The target is translation initiation factor IF-3 from Pseudomonadota.

Target sequence: MGDCNISTPDNKQNRKNQEIRVPRVRVIGSDGEMVGVLSRDEALAKAEEEGLDLVEIQPQADPPVCKIMDFGKFKFEQQKMANEAKKKTKQVE

Starting antibody Fv, with each chain numbered sequentially: VH: EVQLVQSGAEVKKPGSSVKVSCKASGGTFSSLVVSWVRQAPGQGLEWMGGYNRILGTTNYAQKFQGRVTITADESTSTAYMELSSLRSEDTAVYYCARPEDTESGEVTTLQSSLAYWGQGTLVTVSS VL: DIQMTQSPSSLSASVGDRVTITCRASQSIYKALNWYQQKPGKAPKLLIYDAKNLQSGVPSRFSGSGSGTDFTLTISSLQPEDFATYYCQQSDVTPLTFGQGTKLEIK

In silico complex, binder last:
Amino acid sequence: MGDCNISTPDNKQNRKNQEIRVPRVRVIGSDGEMVGVLSRDEALAKAEEEGLDLVEIQPQADPPVCKIMDFGKFKFEQQKMANEAKKKTKQVE
Amino acid sequence: EVQLVQSGAEVKKPGSSVKVSCKASGGTFSSLVVSWVRQAPGQGLEWMGGYNRILGTTNYAQKFQGRVTITADESTSTAYMELSSLRSEDTAVYYCARPEDTESGEVTTLQSSLAYWGQGTLVTVSS
Amino acid sequence: DIQMTQSPSSLSASVGDRVTITCRASQSIYKALNWYQQKPGKAPKLLIYDAKNLQSGVPSRFSGSGSGTDFTLTISSLQPEDFATYYCQQSDVTPLTFGQGTKLEIK
């Protein structure tokens, strides 16, 4: 367990958008700027304005930390990296 | 034990550039998150910008936007800060600093509580 | 940008005194406030993170409190090695910003 995604559940992905149920979150913008603590509704609105998702990246933090990003692209890149790791492992053995 | 070791003091002329290095010794690269903070003689601390490998982001304070470039070399566990178009008011000690690594690899707010600091690099800008 | 204002700018105290330094943010930063100690010729040292959490290796005589805009660093019984300048720093919003510092002198 090296990162917050691995420390979360059973291979399920990060919570996003309406799946985030806490009243306040710390928000990192799509450009990496620290936006501060926003209400859930404000954070969702900000992500919607950019046509992106609000993704919970550190659920254990107080308040939980979210990043505005394209969740579909994030999942695609995670899958691509996982597939490349499997190829390298089989190649070595 | 993690240590941050910076390059040595430099004397520069106005209009030139300086590139300061910051090497993590005994540490890991897996959480390379670094901030650059400067301190002019007799003055307080001023954040210049930071690099977060985990988030894939680089941020600069507006005051330095366009003059500062922060980069990292993962193979050598070394971060760099380059400041161009130097002026006399850029005379300062330049520090690299980074947050505590977490066992879970958590990102975000821990990046901004600066647990480890380099020894500082004095840059003197004079004609 | 968030302005951080420390009070006092300097103070003198005796060994054993209780010392209080305050820091005010120009807007709410929730609990995203850190405290640093800096001795002459040395890099800053983190004392307190997220308003009240003691950094590993820091003596328990140091404590922090507050949230929102008003924060306090307390040294419960001043020691000779506590002569230093203290800085608060907000970590809620980029750019990160520091208070102007408080110089603590031992009488």

Every structure and binding outcome described here is a computed prediction rather than a measurement.

## Light L96→V

Q: Light L96, in CDR-L3, rests against target M34. Is predicted binding worse or better with L96→V?

A: Neither; it is about unchanged, and the starting sequence remains the working design. Valine only grazes M34. Heavy N59 and light T94 lose their hydrogen bonds to target E33, while T94 gains packing against it, which may offset some of the loss.

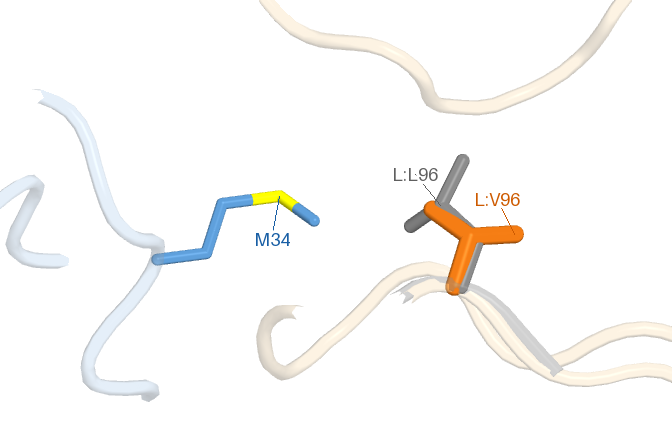
Light L96→V beside target M34, with the old side chain gray, the new one orange and the target blue. Only one of the repeated predictions is pictured each time, with dashes for its possible hydrogen bonds; the description keeps to bonds found in a majority of the models.

## Light T94→L

Q: Light T94, in CDR-L3, hydrogen-bonds to target E33 and packs against target M34, whose backbone it holds through both its own backbone and its side chain. Were the binder to carry T94→L, how would it fare?

A: Likely far worse than the working design. The mutant has no reliable placement on the target. Leucine lacks threonine's hydroxyl and is larger, so it probably gives up side-chain hydrogen bonds and crowds the paired backbones.

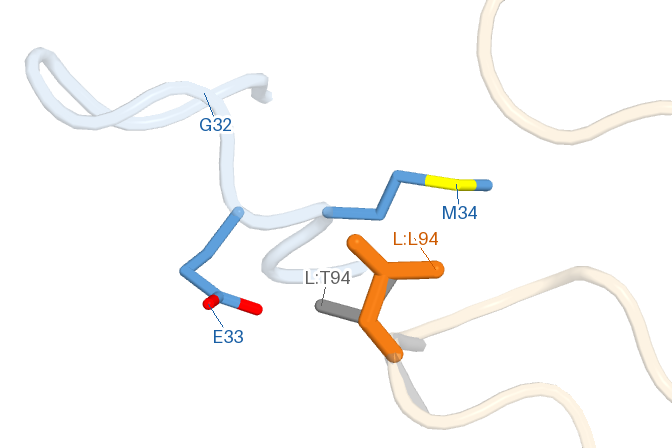
Light T94→L with target G32, E33 and M34.

## Heavy S104→D

Q: Heavy S104, in CDR-H3, just brushes target C4. Is the S104→D mutant predicted to bind more tightly than the working design?

A: No, about as tightly, and the mutation is not kept. Aspartate finds no lasting partner, though the binder shifts and the backbone of heavy T109 gains a hydrogen bond to target Q58. The serine's faint contact seems dispensable.

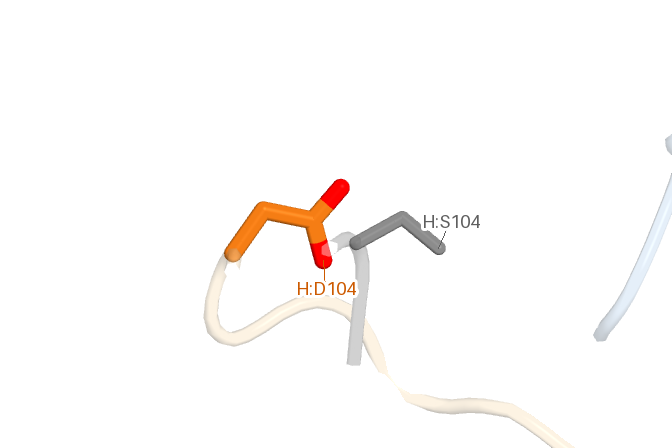
Heavy S104→D, with no target residue near enough to be drawn.

## Heavy E106→M

Q: Heavy E106, in CDR-H3, makes only glancing contact with target Q60. Is predicted binding worse or better with E106→M?

A: Much worse, and no dependable bound arrangement emerges. So slight a contact does not explain the loss. One possibility is that a hydrophobic side chain in place of a polar one changes how the loop sits.

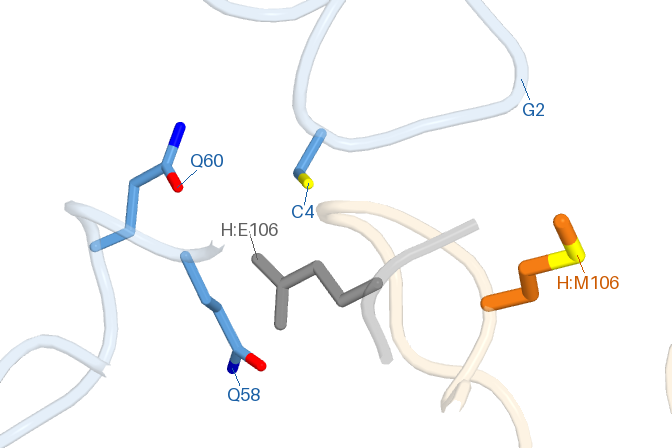
Heavy E106→M with target G2, C4, Q58 and Q60.

## Light V93→I

Q: Light V93, in CDR-L3, lies lightly along target M34, V35 and G36. How would a binder carrying V93→I fare against the target?

A: Likely worse than the working design. Isoleucine skims the same residues, and light T94 gains packing against target E33, so the contacts offer no clear cause. The added bulk may sit awkwardly between light D92 and T94, which both pair with the target's backbone.

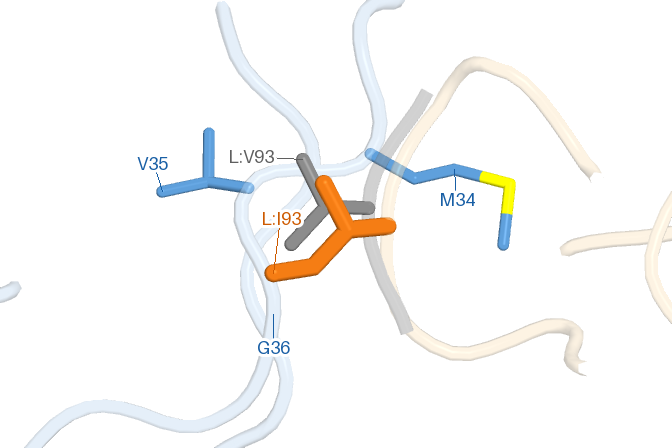
Light V93→I with target M34, V35 and G36.

## Heavy E106→Q

Q: Heavy E106, at the fringe of target Q60, carries a negative charge. Is the E106→Q mutant expected to bind more tightly than the working design?

A: No, about as tightly, so glutamate stays. Glutamine makes faint contact with target K12 and P59, and heavy R53 gains packing against target M81. Set beside the methionine mutant, this suggests that polarity matters more here than charge.

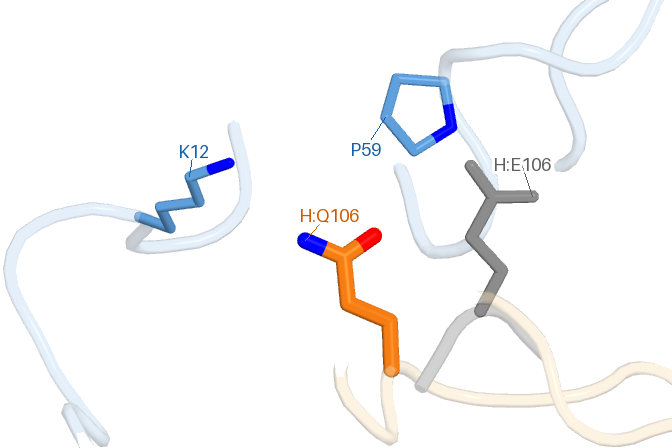
Heavy E106→Q with target K12 and P59.

## Heavy G105→R

Q: Heavy G105, in CDR-H3, scarcely reaches target C4. Does G105→R make modelled binding worse or better?

A: Worse. The mutant cannot be placed on the target with confidence. Glycine permits backbone shapes that other residues resist, so arginine may distort the loop, although its bulk or charge could also be responsible.

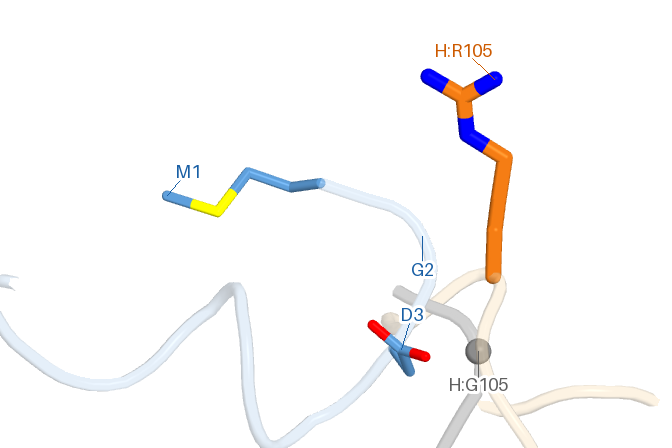
Heavy G105→R with target M1, G2 and D3.

## Light D92→N

Q: Light D92, in CDR-L3, forms a salt bridge with target R26 and a backbone-to-backbone hydrogen bond with target G36. Were the binder to carry D92→N, how would it fare?

A: Likely on par with the working design, which keeps its aspartate. The binder shifts, and both interactions give way to a hydrogen bond from asparagine to R26. A neutral partner for this arginine appears to serve about as well as a charged one.

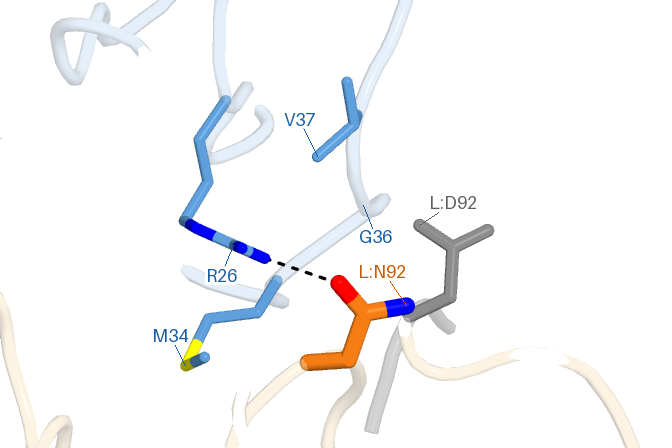
Light D92→N with target R26, M34, G36 and V37.

## Heavy L55→F

Q: Heavy L55, in CDR-H2, nestles against target I28, I57 and K67. Is the L55→F mutant predicted to bind more tightly than the working design?

A: No, about as tightly, and leucine is retained. The binder moves, with the ring keeping I57 and K67 but exchanging I28 for target M69. Heavy T57 now meets target D31, and light T94 trades its hydrogen bond to target E33 for packing. This largely hydrophobic patch seems to accept either side chain.

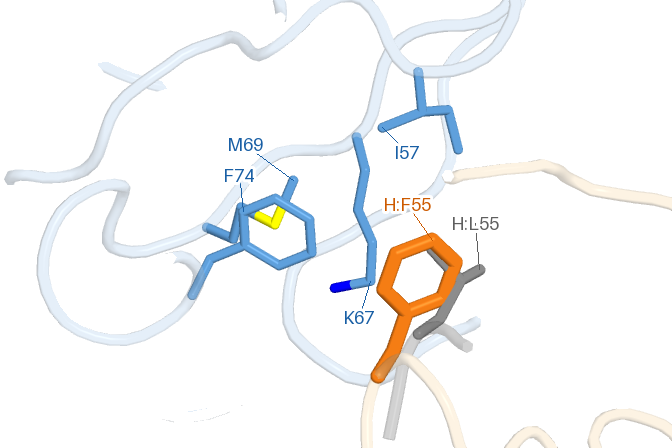
Heavy L55→F with target I57, K67, M69 and F74.

## Light V93→L

Q: Light V93 has only slight contact with target M34, V35 and G36. Is predicted binding worse or better with V93→L?

A: Far worse, with no trustworthy model of the complex. Both leucine and isoleucine are larger than valine, but leucine also lacks the branch next to the backbone. Small size and that branching may together keep CDR-L3 in shape, which would fit the milder loss with isoleucine.

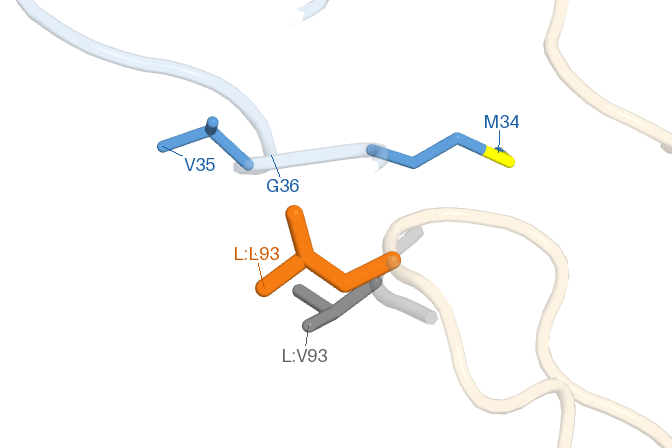
Light V93→L with target M34, V35 and G36.

## Light Y30→L

Q: Light Y30, in CDR-L1, lies against target V37 and P63. How would the binder fare with Y30→L?

A: Likely worse than the working design. Leucine holds on to V37 but no longer packs against P63. Aromatic rings sit well on proline, and the broad tyrosine probably spans a gap between the target's strand and loop that leucine cannot.

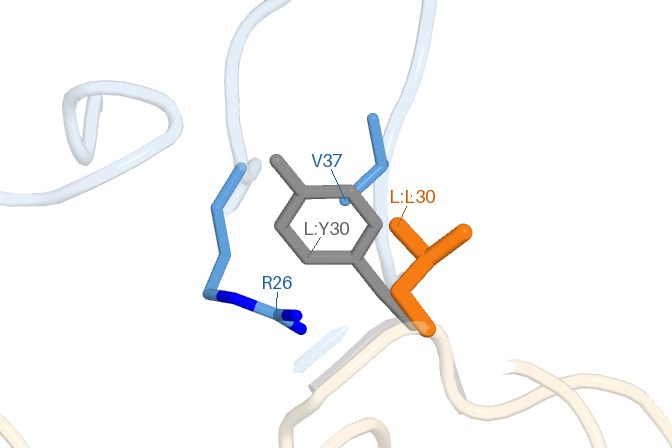
Light Y30→L with target R26 and V37.

## Light T94→R

Q: Light T94 hydrogen-bonds to the acidic target E33 and to the backbone of target M34. Is the T94→R mutant expected to bind more tightly than the working design?

A: No, far less tightly, and its position on the target is uncertain. Arginine could in principle pair with E33, but it is probably too long to reproduce threonine's close-range bonds.

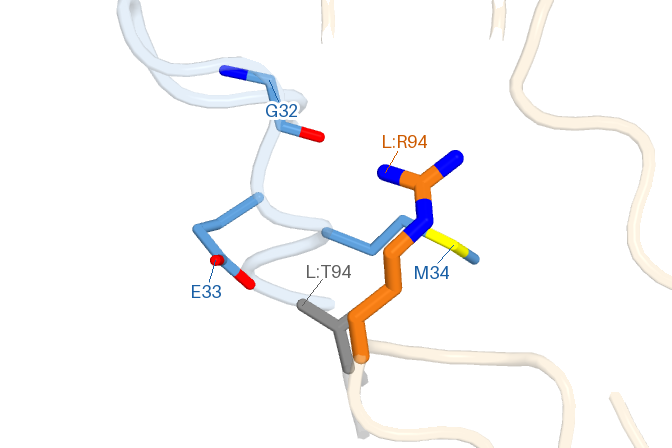
Light T94→R with target G32, E33 and M34.

## Light T94→W

Q: Besides making hydrogen bonds, light T94 presses against target M34. Is computed binding worse or better with T94→W?

A: Much worse, again without a reliable bound structure. Aromatic rings often suit methionine, yet tryptophan fares as poorly as leucine and arginine. Such different replacements all point to a need for threonine's small size, its hydroxyl or both.

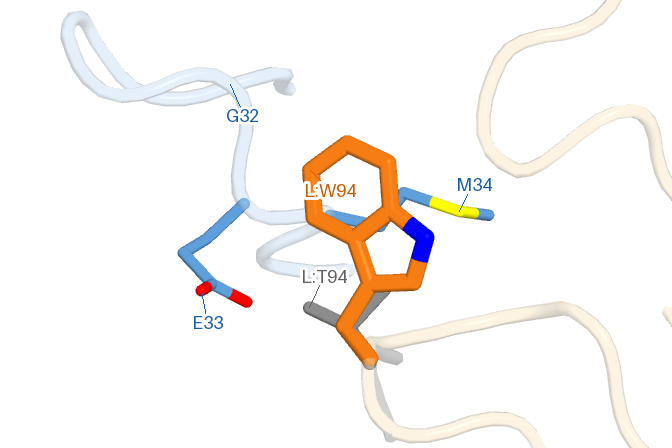
Light T94→W with target G32, E33 and M34.

## Light A32→F

Q: Light A32, in CDR-L1, only just reaches target R26. Were the binder to carry A32→F, how would it fare?

A: Likely better, and this mutant becomes the working design. Phenylalanine packs against target R26 and P63. Light K31 gains a hydrogen bond to the backbone of target D62, and the backbone of light S91 gains one to R26, while light D92 loses its salt bridge. The ring probably fills space that alanine leaves empty, offering a flat face that suits both arginine and proline.

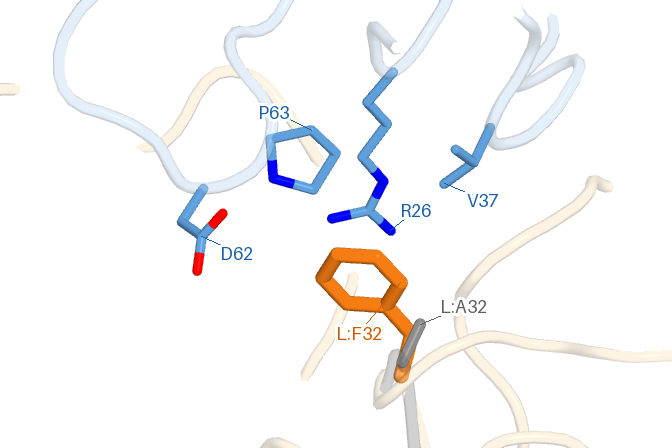
Light A32→F with target R26, V37, D62 and P63.

## Heavy L110→S

Q: In the working design, heavy L110 of CDR-H3 sits against target R26, I28 and M34. Is the L110→S mutant predicted to bind more tightly?

A: No, less tightly, so leucine stays. Serine keeps no stable contact and is probably too small and polar to cover this patch. Heavy E74 also comes close to target E84, where the like charges may add a penalty.

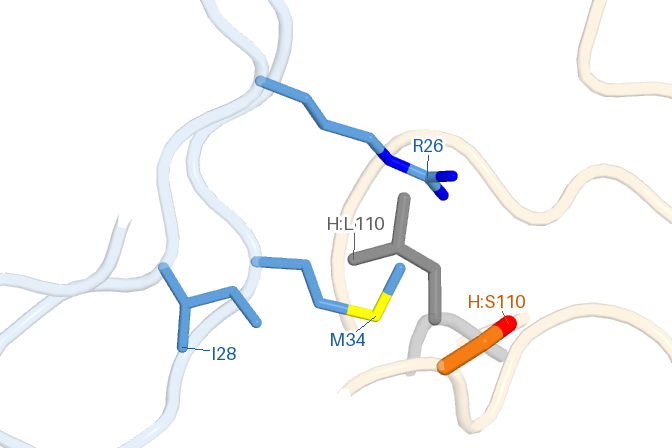
Heavy L110→S with target R26, I28 and M34.

## Heavy T57→I

Q: Heavy T57, in CDR-H2, rests on target G32. Is predicted binding worse or better with T57→I?

A: Far worse than for the working design. Isoleucine still meets G32 and adds packing against target K67, so the contacts do not account for the drop. Threonine's smaller, more polar side chain may better suit this loop, where G32 lies between the acidic target D31 and E33.

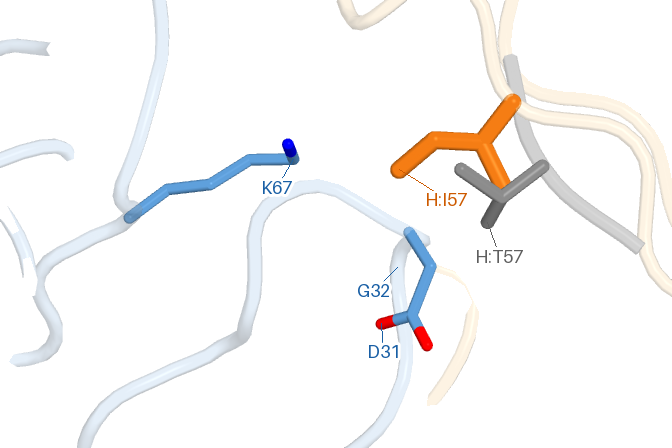
Heavy T57→I with target D31, G32 and K67.

## Light D92→N alongside light F32

Q: With light F32 present, light D92 only brushes target R26 and the stretch from M34 to V37. How would the binder now fare with D92→N?

A: Likely better than the working design, and the mutation is kept. Asparagine makes the same faint contacts, which leaves the gain unexplained by contacts alone. With the salt bridge already gone, a neutral amide may be cheaper to shield from water than an unpaired charge. That would also fit the even result beside light A32, where aspartate still has its partner.

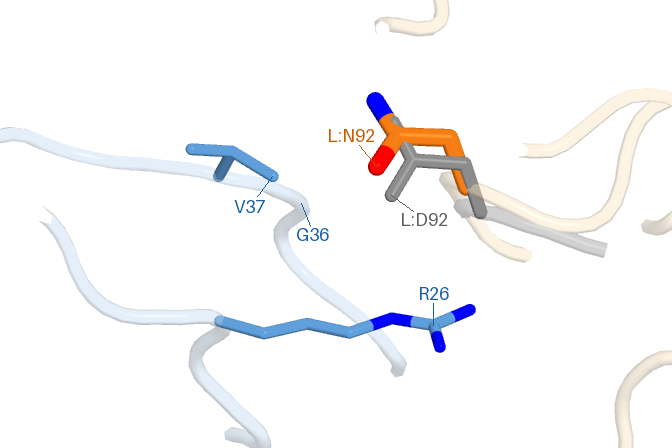
Light D92→N with target R26, G36 and V37.

## The final design

The best design carries light A32→F and light D92→N. It is predicted to bind far better than the starting design, and its interface is modelled with confidence.

Final sequence: VH: EVQLVQSGAEVKKPGSSVKVSCKASGGTFSSLVVSWVRQAPGQGLEWMGGYNRILGTTNYAQKFQGRVTITADESTSTAYMELSSLRSEDTAVYYCARPEDTESGEVTTLQSSLAYWGQGTLVTVSS VL: DIQMTQSPSSLSASVGDRVTITCRASQSIYKFLNWYQQKPGKAPKLLIYDAKNLQSGVPSRFSGSGSGTDFTLTISSLQPEDFATYYCQQSNVTPLTFGQGTKLEIK

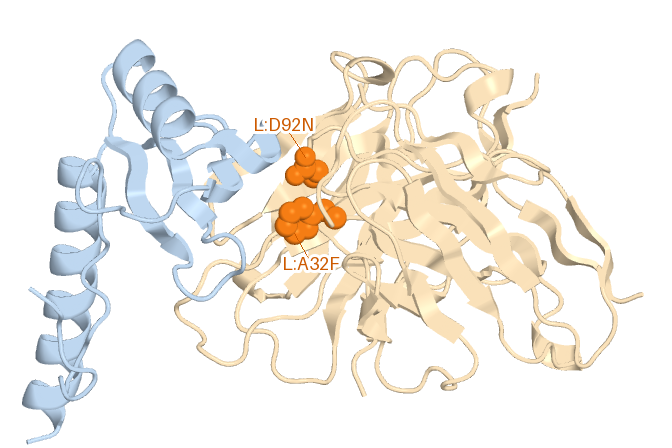
The whole final complex, with the target pale blue, the binder pale orange and the side chains from light A32→F and D92→N as orange spheres.

## What this target wants from a binder

The predictions favor aromatic side chains in CDR-L1, facing target R26, V37 and P63. Light F32 covers that surface and light Y30 lies against V37, while light K31 adds a salt bridge to target D62. Once F32 is present, neutral asparagine is preferred to aspartate at light 92, so a mutation that makes no difference at first can be worth revisiting after a neighbor changes.

Along the target's D31 to M34 loop, they favor compact polar residues. Light T94 bonds to E33 and the M34 backbone, and heavy T57 rests on D31 and G32. Heavy N59 also hydrogen-bonds here, though no mutant tests it. The neighboring strands suit hydrophobic side chains: heavy L110 against target R26, I28 and V65, and leucine or phenylalanine at heavy 55 against target K67.

The changes to avoid, by these predictions, are larger residues at light 93, light 94 and heavy 57, leucine at light 30 and serine at heavy 110. In CDR-H3, glycine is favored over arginine at heavy 105, and glutamate or glutamine over methionine at heavy 106, even though these positions have little contact with the target.